Binding a helical patch on an aminoglycoside acetyltransferase

A binder for this site on aminoglycoside N(6')-acetyltransferase type 1 had to meet several kinds of chemistry at once. The mostly helical surface mixed branched hydrocarbon side chains with alanines and a proline, whose side chains cannot hydrogen bond, and with polar and charged groups that are costly to bury without a partner.

Target sequence: MMTIRTAEITDLNALLVLSEQIGRLHFENAPLTFKQPSAADKPFWLSLLNDESTLFLLAESENLVVGFLTATITINDTIPFIVSCPICRVGTIVVDEAHRAAGIGTQLMDACAQWATSQGAAQIRLEVMAFNQSAQQFYQQLGFQDQSHIMCRYLD

Starting minibinder, 93 residues: SEFERQAEELKDLAEELVDKEGKDPELRAEVRARLVNLLALASKRLNPEQIEEITDMVMDALDVLINGKEKADYEKFREMVKKIIERIKELLQ

Computed backbone of the complex, before any changes:
């Protein structure tokens, strides 16, 4: 039976197993943007687990952490031509390689949407790398639409 | 230095926690958060092997803090914080 719960500091090691999977994927496909996963990543995740303003959800199945999602709320209060409604920004969503196609990503995102609504947000935003077509298809099935493009030009 | 300032403030809060025998939940939460923030600050200047060492020390101290029941547990935590700070200083020289 699969459940969604808030992550605790004691979940750090289980989260690192999953973060390594997504980190490896990104490094292998975009090594000019992403580093190989390493022990240097541990303080970052620990800081997020300790941050009360960050949503940190776990998906747990049969005593195993099989996925997680992080998100924050941002509000523009400095740029006069940008609306100031709250926006939920998903930082990371990962589902264990062995547990994909079981609806875990959908359940994590649904819980995130409920939280975002409770925080007054009217939209959820995320960034997905151009190479990651399966993630793009997953988000499109959940109702995400392209809002903008980040473009890169390498300099000599 | 910002590290030295935060390290001294953390040591002062850890001492206050001992004096209160851990009976202040807000102080315990603040001390926990300050320790994690100090690790994050120091990590910007450490290599991955050093980060792993200090993170392990911090996780051990957090375990003592979270499971603390008696004044002696918070005294142990205070000493662990001092050792973490001294080890970071050694690594940064």
């Amino acid at each position: 039976m699969m459940t969604i719960r808030t992550a605790e500091i004691t979940d750090l090691n289980a989260l690192l197993v999953l973060s390594e999977q997504i980190g490896r994927l990104h490094f292998e496909n975009a090594p000019l943007t992403f580093k190989q996963p390493s022990a240097a990543d541990k303080p970052f995740w620990l800081s997020l687990l300790n941050d009360e303003s960050t949503l940190f959800l776990l998906a747990e199945s049969e005593n195993l952490v099989v996925g997680f999602l992080t998100a924050t709320i941002t509000i523009n209060d400095t740029i006069p031509f940008i609306v100031s409604c709250p926006i939920c920004r998903v930082g990371t969503i990962v589902v264990d390689e062995a547990h994909r196609a079981a609806g875990i990503g959908t359940q994590l995102m649904d819980a995130c949407a409920q939280w975002a609504t409770s925080q007054g947000a009217a939209q959820i935003r995320l960034e997905v790398m151009a190479f990651n077509q399966s993630a793009q298809q997953f988000y499109q099935q959940l109702g995400f639409q392209d809002q903008s493009h980040i473009m890169c030009r390498y300099l000599d | 230095s910002e590290f030295e300032r935060q390290a001294e403030e953390l040591k002062d809060l850890a001492e206050e926690l001992v004096d209160k025998e851990g009976k202040d939940p807000e102080l315990r939460a603040e001390v926990r958060a300050r320790l994690v923030n100090l690790l994050a600050l120091a990590s910007k200047r450490l290599n991955p092997e050093q980060i792993e060492e200090i993170t392990d020390m911090v996780m051990d101290a957090l375990d003592v803090l979270i499971n603390g029941k008696e004044k002696a547990d918070y005294e142990k935590f205070r000493e662990m914080v001092k050792k973490i700070i001294e080890r970071i200083k050694e690594l940064l020289q």

All structures and outcomes here came from computation, not from measurement in an assay. The binder faced the target with helices 2 and 3. Each design was made from, and compared with, the best sequence up to that point, called the parent sequence.

1. The binder was changed by L39->K in helix 2 and I51->W in helix 3. What followed for predicted binding was impairment. Both original residues had rested against target P43, and I51 also against target A40. The variant could not be placed reliably. A charge and a bulky ring may each have suited this nonpolar spot poorly, but their effects were not separated.

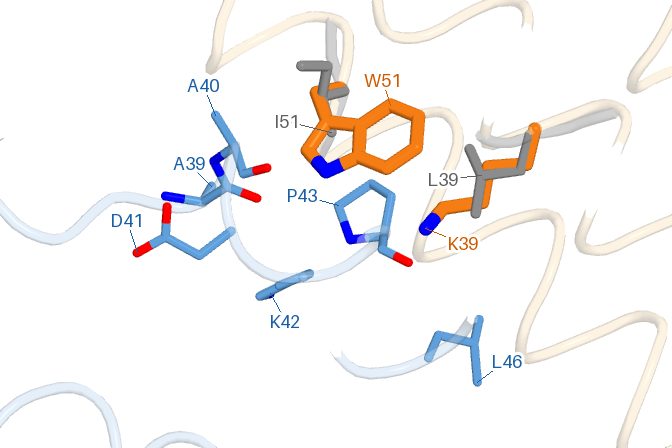
L39->K and I51->W laid onto the parent's pose, with old side chains gray, new ones orange, and target A39, A40, K42, P43 and L46 blue. Here and below, any dashes link polar atoms that lie close in one sampled model; the text counts only contacts that most of the models share.

2. When L39->W alone was made, modelled binding went down. Leucine had lain against target P43, whereas tryptophan left the binding arrangement uncertain. This suggested that being hydrophobic was not enough here, and that size or shape also mattered.

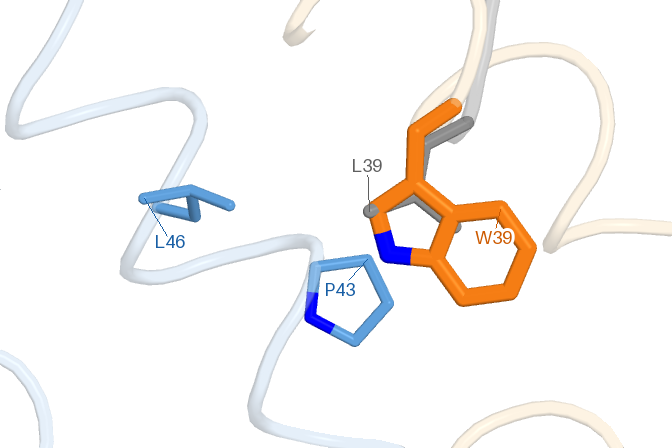
L39->W beside target P43 and L46.

3. The thing to know about S43->K, in helix 2, was that it weakened the predicted interaction. The small serine had sat against target P43, and with lysine no dependable complex emerged. A long, charged side chain may have been hard to accommodate beside the proline ring.

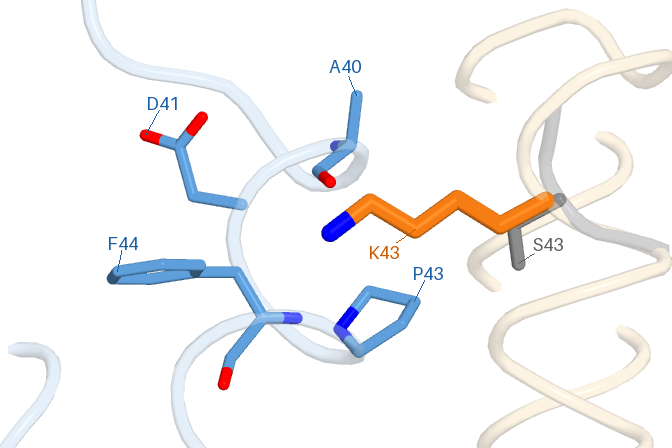
S43->K laid onto the parent's pose, near target A40, D41, P43 and F44.

4. With V36->I introduced in helix 2, computed affinity rose sharply. Isoleucine met the same target residues as valine, L46, S47 and N50, while binder R32 gained packing against N50. The extra carbon may have improved the local fit, although such similar contacts hardly explained so large a gain. The change was carried forward.

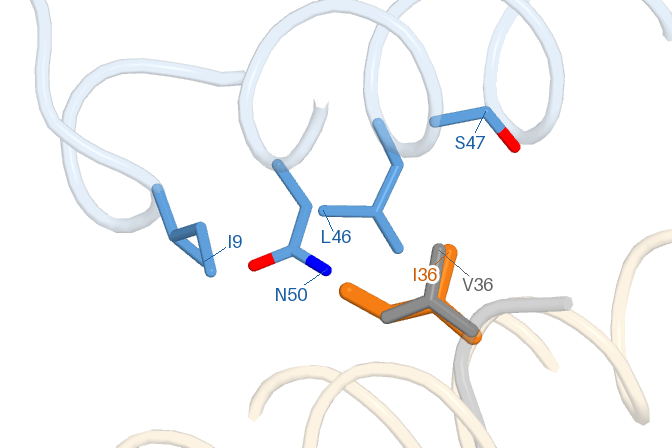
V36->I among target I9, L46, S47 and N50.

5. The binder was changed by A33->S in helix 2 and P48->D in helix 3, and predicted binding was enhanced. Alanine had only grazed target N50, whereas the serine hydroxyl formed a hydrogen bond to it. Proline had by now only brushed target A39 and A40, and aspartate settled against A39. Binder I51 also reached target A39, while binder R32 lost its packing against N50. Neither change could be credited alone, and both entered the parent sequence.

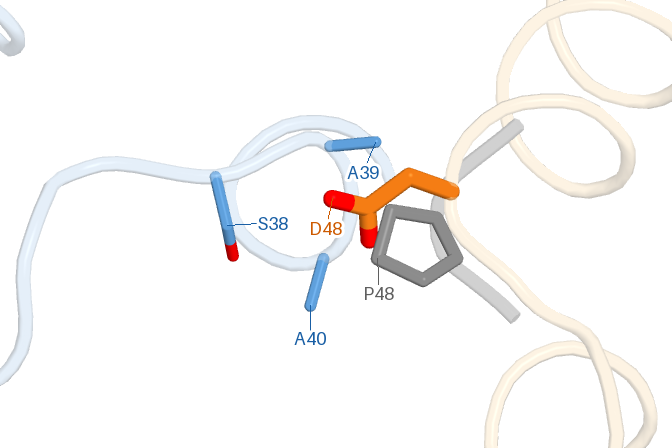
P48->D beside target S38, A39 and A40.

6. When M59->F was made in helix 3, expected binding went down. Methionine had spanned target I9, L12 and L46. Phenylalanine kept L12 and met T10, but gave up I9 and L46. A flexible chain probably followed this hydrophobic cluster better than a rigid ring could.

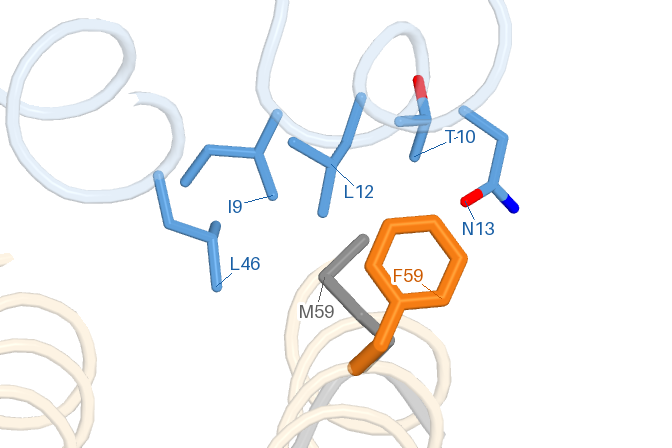
M59->F with target I9, T10, L12, N13 and L46.

7. The pair S33->L and D48->R greatly weakened the modelled interaction. In the parent sequence, serine had hydrogen bonded to target N50 and aspartate had leaned on target A39. The variant had no trustworthy placement. Leucine could not supply that hydrogen bond, and arginine added length and reversed a charge, so either might have contributed.

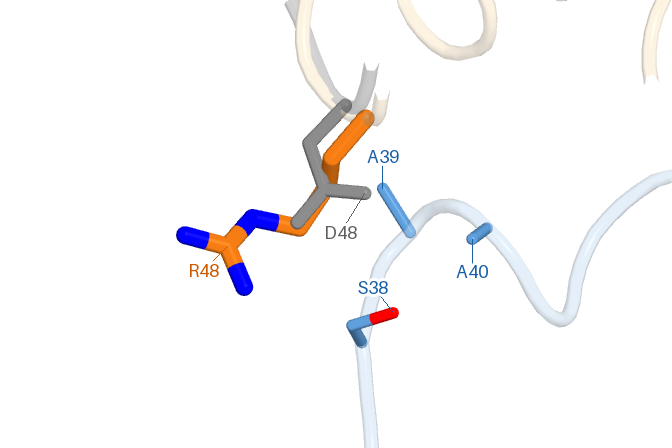
D48->R near target S38, A39 and A40.

8. With R32->E in helix 2 and D48->Y in helix 3 introduced, predicted affinity fell steeply. Glutamate kept arginine's contact with target I9 but lacked its hydrogen bond to target N50. Tyrosine lost aspartate's contact with target A39 and only skimmed S38 and A40. Binder I36 gained target I9, while binder L62 lost target L46. The damage could not be assigned to one change.

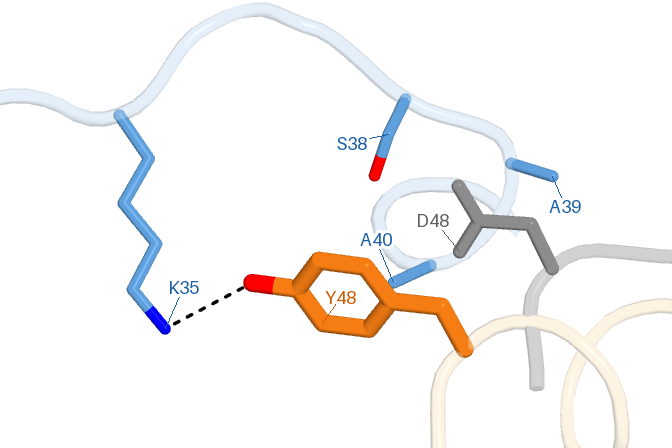
D48->Y with target K35, S38, A39 and A40.

9. The binder was changed by I51->V, and computed binding was impaired. Isoleucine had covered target A39, A40 and P43, but valine, one carbon smaller, no longer reached A40. Because alanines project so little, the binder probably had to supply the reach.

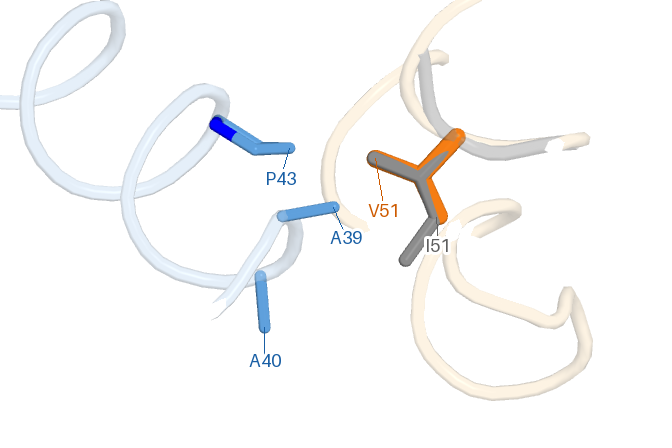
I51->V facing target A39, A40 and P43.

10. When I36->T was made, predicted binding stayed about level. Threonine kept the contacts with target L46, S47 and N50. Binder N37 gained a hydrogen bond to target S47 and binder A29 met target E52, while binder R32 lost target I9 and binder S33 lost its bond to N50. These shifts may have cancelled. Since threonine is about as large as valine, size alone could not explain isoleucine's earlier advantage. The parent sequence kept I36.

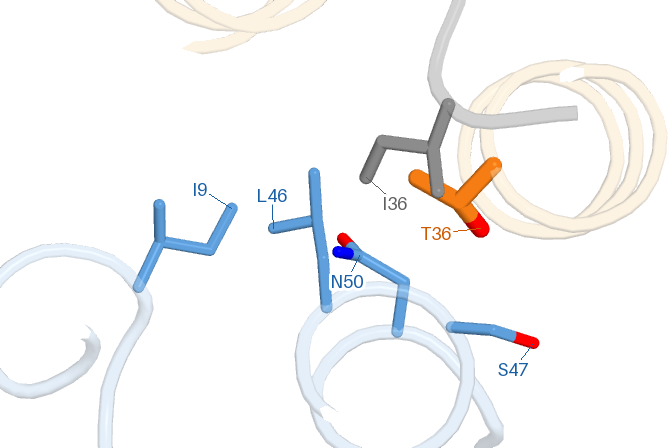
I36->T among target I9, L46, S47 and N50.

11. The thing to know about I36->W was that it severely weakened the predicted interaction. Isoleucine had nestled among target L46, S47 and N50, but the tryptophan variant could not be positioned with confidence. Its double ring was probably too large for that space.

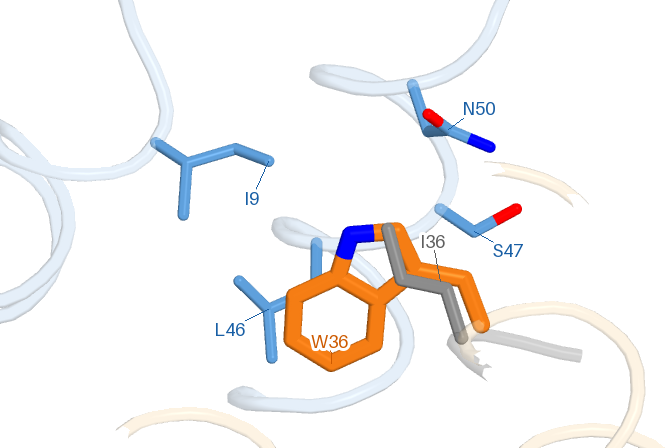
I36->W with target I9, L46, S47 and N50.

12. With V58->F and I66->V introduced in helix 3, modelled affinity fell a long way. V58 had lightly touched target L46, and I66 had rested on target I9. Neither replacement held a consistent target contact, and binder M59 also lost I9. Uncovering that isoleucine was a plausible cause, though the added bulk at position 58 could also have mattered.

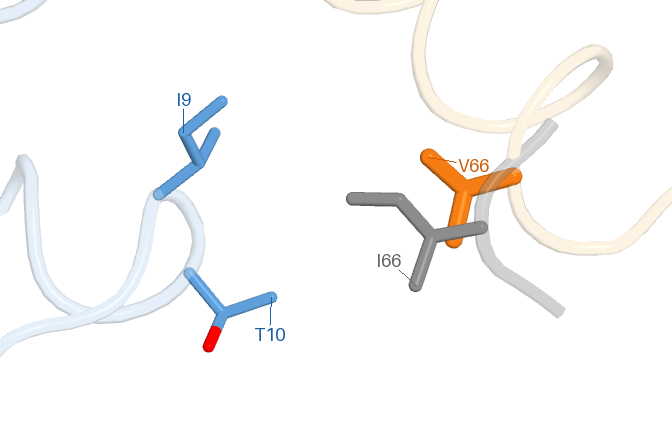
I66->V near target I9 and T10.

13. The binder was changed by E52->D in helix 3. What followed for predicted binding was enhancement. Glutamate had lain against target A39 and K42 and formed a salt bridge with K42. Aspartate kept only the salt bridge. The shorter chain may have paired its charge while giving up less freedom of motion, but the contacts alone did not explain the gain. D52 joined the parent sequence.

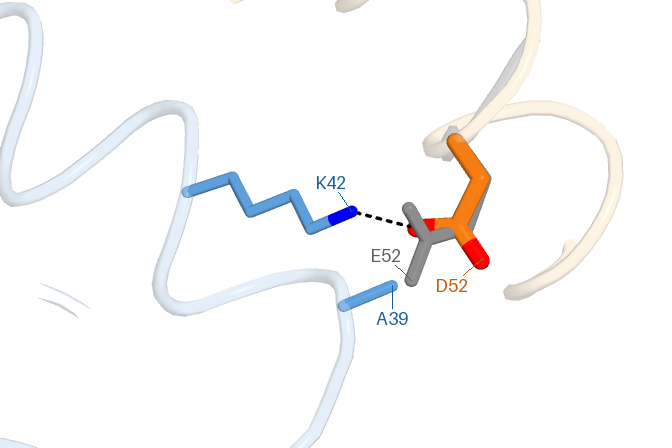
Binder E52->D beside target A39 and K42.

14. When A40->V was made in the binder's helix 2, computed binding essentially stayed put. Alanine had grazed target P43 and S47, and valine made fuller contact with P43. More nonpolar contact thus brought no clear benefit, and the change was not kept.

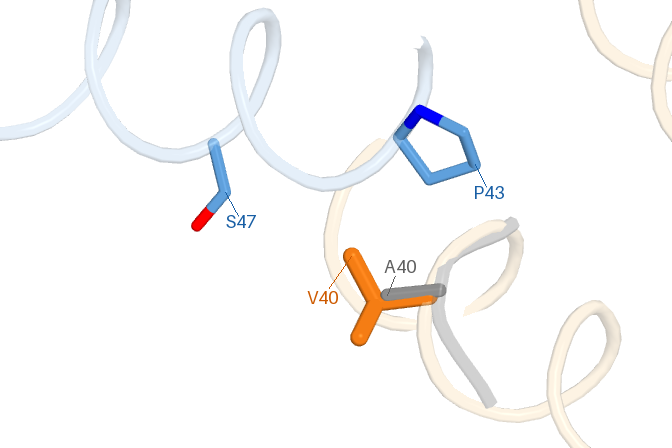
Binder A40->V near target P43 and S47.

15. The change I51->F greatly weakened the expected interaction. Isoleucine had fitted against target A39, A40 and P43, whereas phenylalanine gave no reliable arrangement. Together with the valine result, this suggested a narrow tolerance for size and shape at position 51.

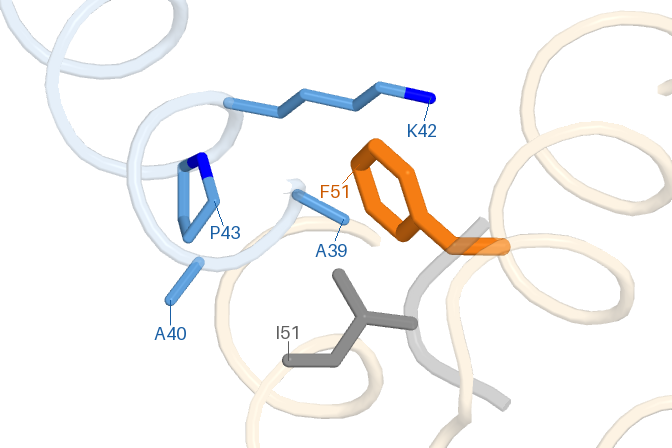
I51->F with target A39, A40, K42 and P43.

16. With R32->Q and A40->V introduced, the binder's predicted affinity held roughly steady. Like arginine, glutamine touched target I9 and hydrogen bonded to target N50, and valine again firmed up the contact with target P43. As A40->V alone had been neutral, position 32 appeared not to need a positive charge. Neither change was retained.

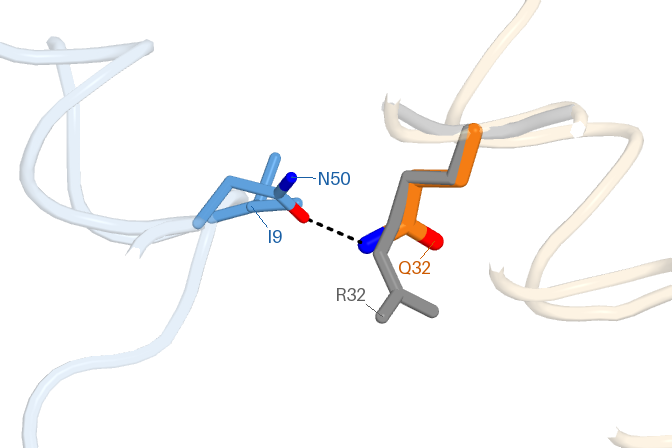
R32->Q beside target I9 and N50.

17. The binder was changed by A29->K and R32->Q, both in helix 2, with no clear net effect on modelled binding. Alanine had made no lasting target contact, whereas lysine formed a salt bridge with target E52. Glutamine again preserved the contacts with target I9 and N50. The new ion pair may have only repaid the cost of taking its charges from water. The parent sequence stood.

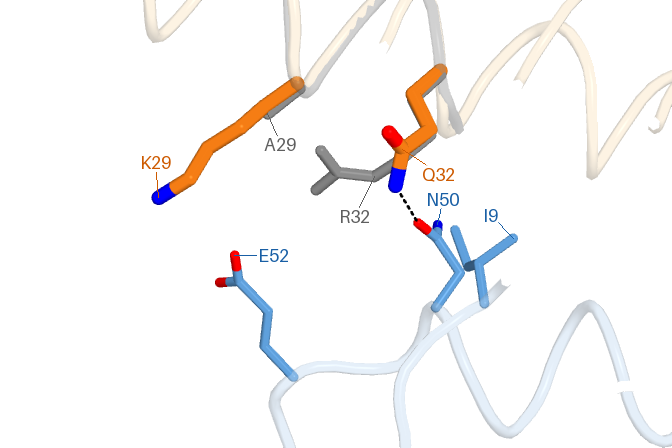
A29->K and R32->Q with target I9, N50 and E52.

The best sequence overall was design 13, which carried A33->S, V36->I, P48->D and E52->D. It was predicted to bind far better than the starting sequence, and its interface was modelled with confidence.

Final sequence: SEFERQAEELKDLAEELVDKEGKDPELRAEVRSRLINLLALASKRLNDEQIDEITDMVMDALDVLINGKEKADYEKFREMVKKIIERIKELLQ

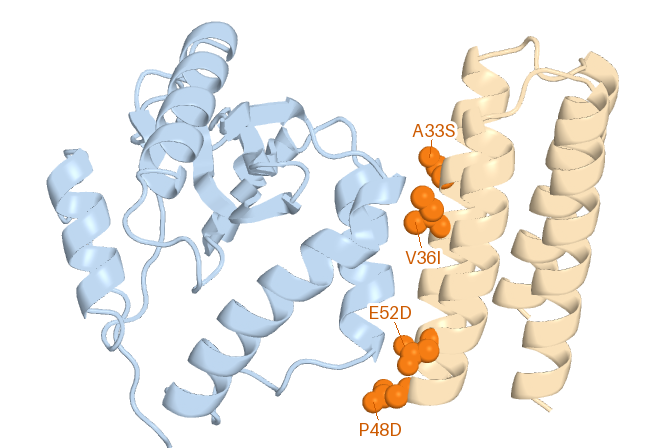
The whole final complex, with the target pale blue, the binder pale orange, and side chains that differ from the start as orange spheres.

The predictions favored an interface carried by medium-sized, nonaromatic hydrophobic side chains. Binder I36 lay against target L46, S47 and N50, although threonine served about as well. Binder L39 and I51 covered target P43, with I51 also reaching target A39 and A40. Binder M59, L62 and I66 together covered the target's I9, L12 and L46.

Around this core, the predictions favored polar side chains matched to a partner: arginine or glutamine at binder position 32 for target N50, and aspartate over glutamate at position 52 for target K42, which binder T55 also touched. Binder S33 and D48 were favored as a pair. Added contacts from binder positions 29 and 40 brought no clear predicted gain.

The predictions argued against aromatic rings at binder positions 36, 39, 51 and 59, lysine at 43, and valine at 51. They also disfavored the paired changes that put large residues at 33 and 48, glutamate at 32 with tyrosine at 48, or phenylalanine at 58 with valine at 66, although the share of each partner remained unknown.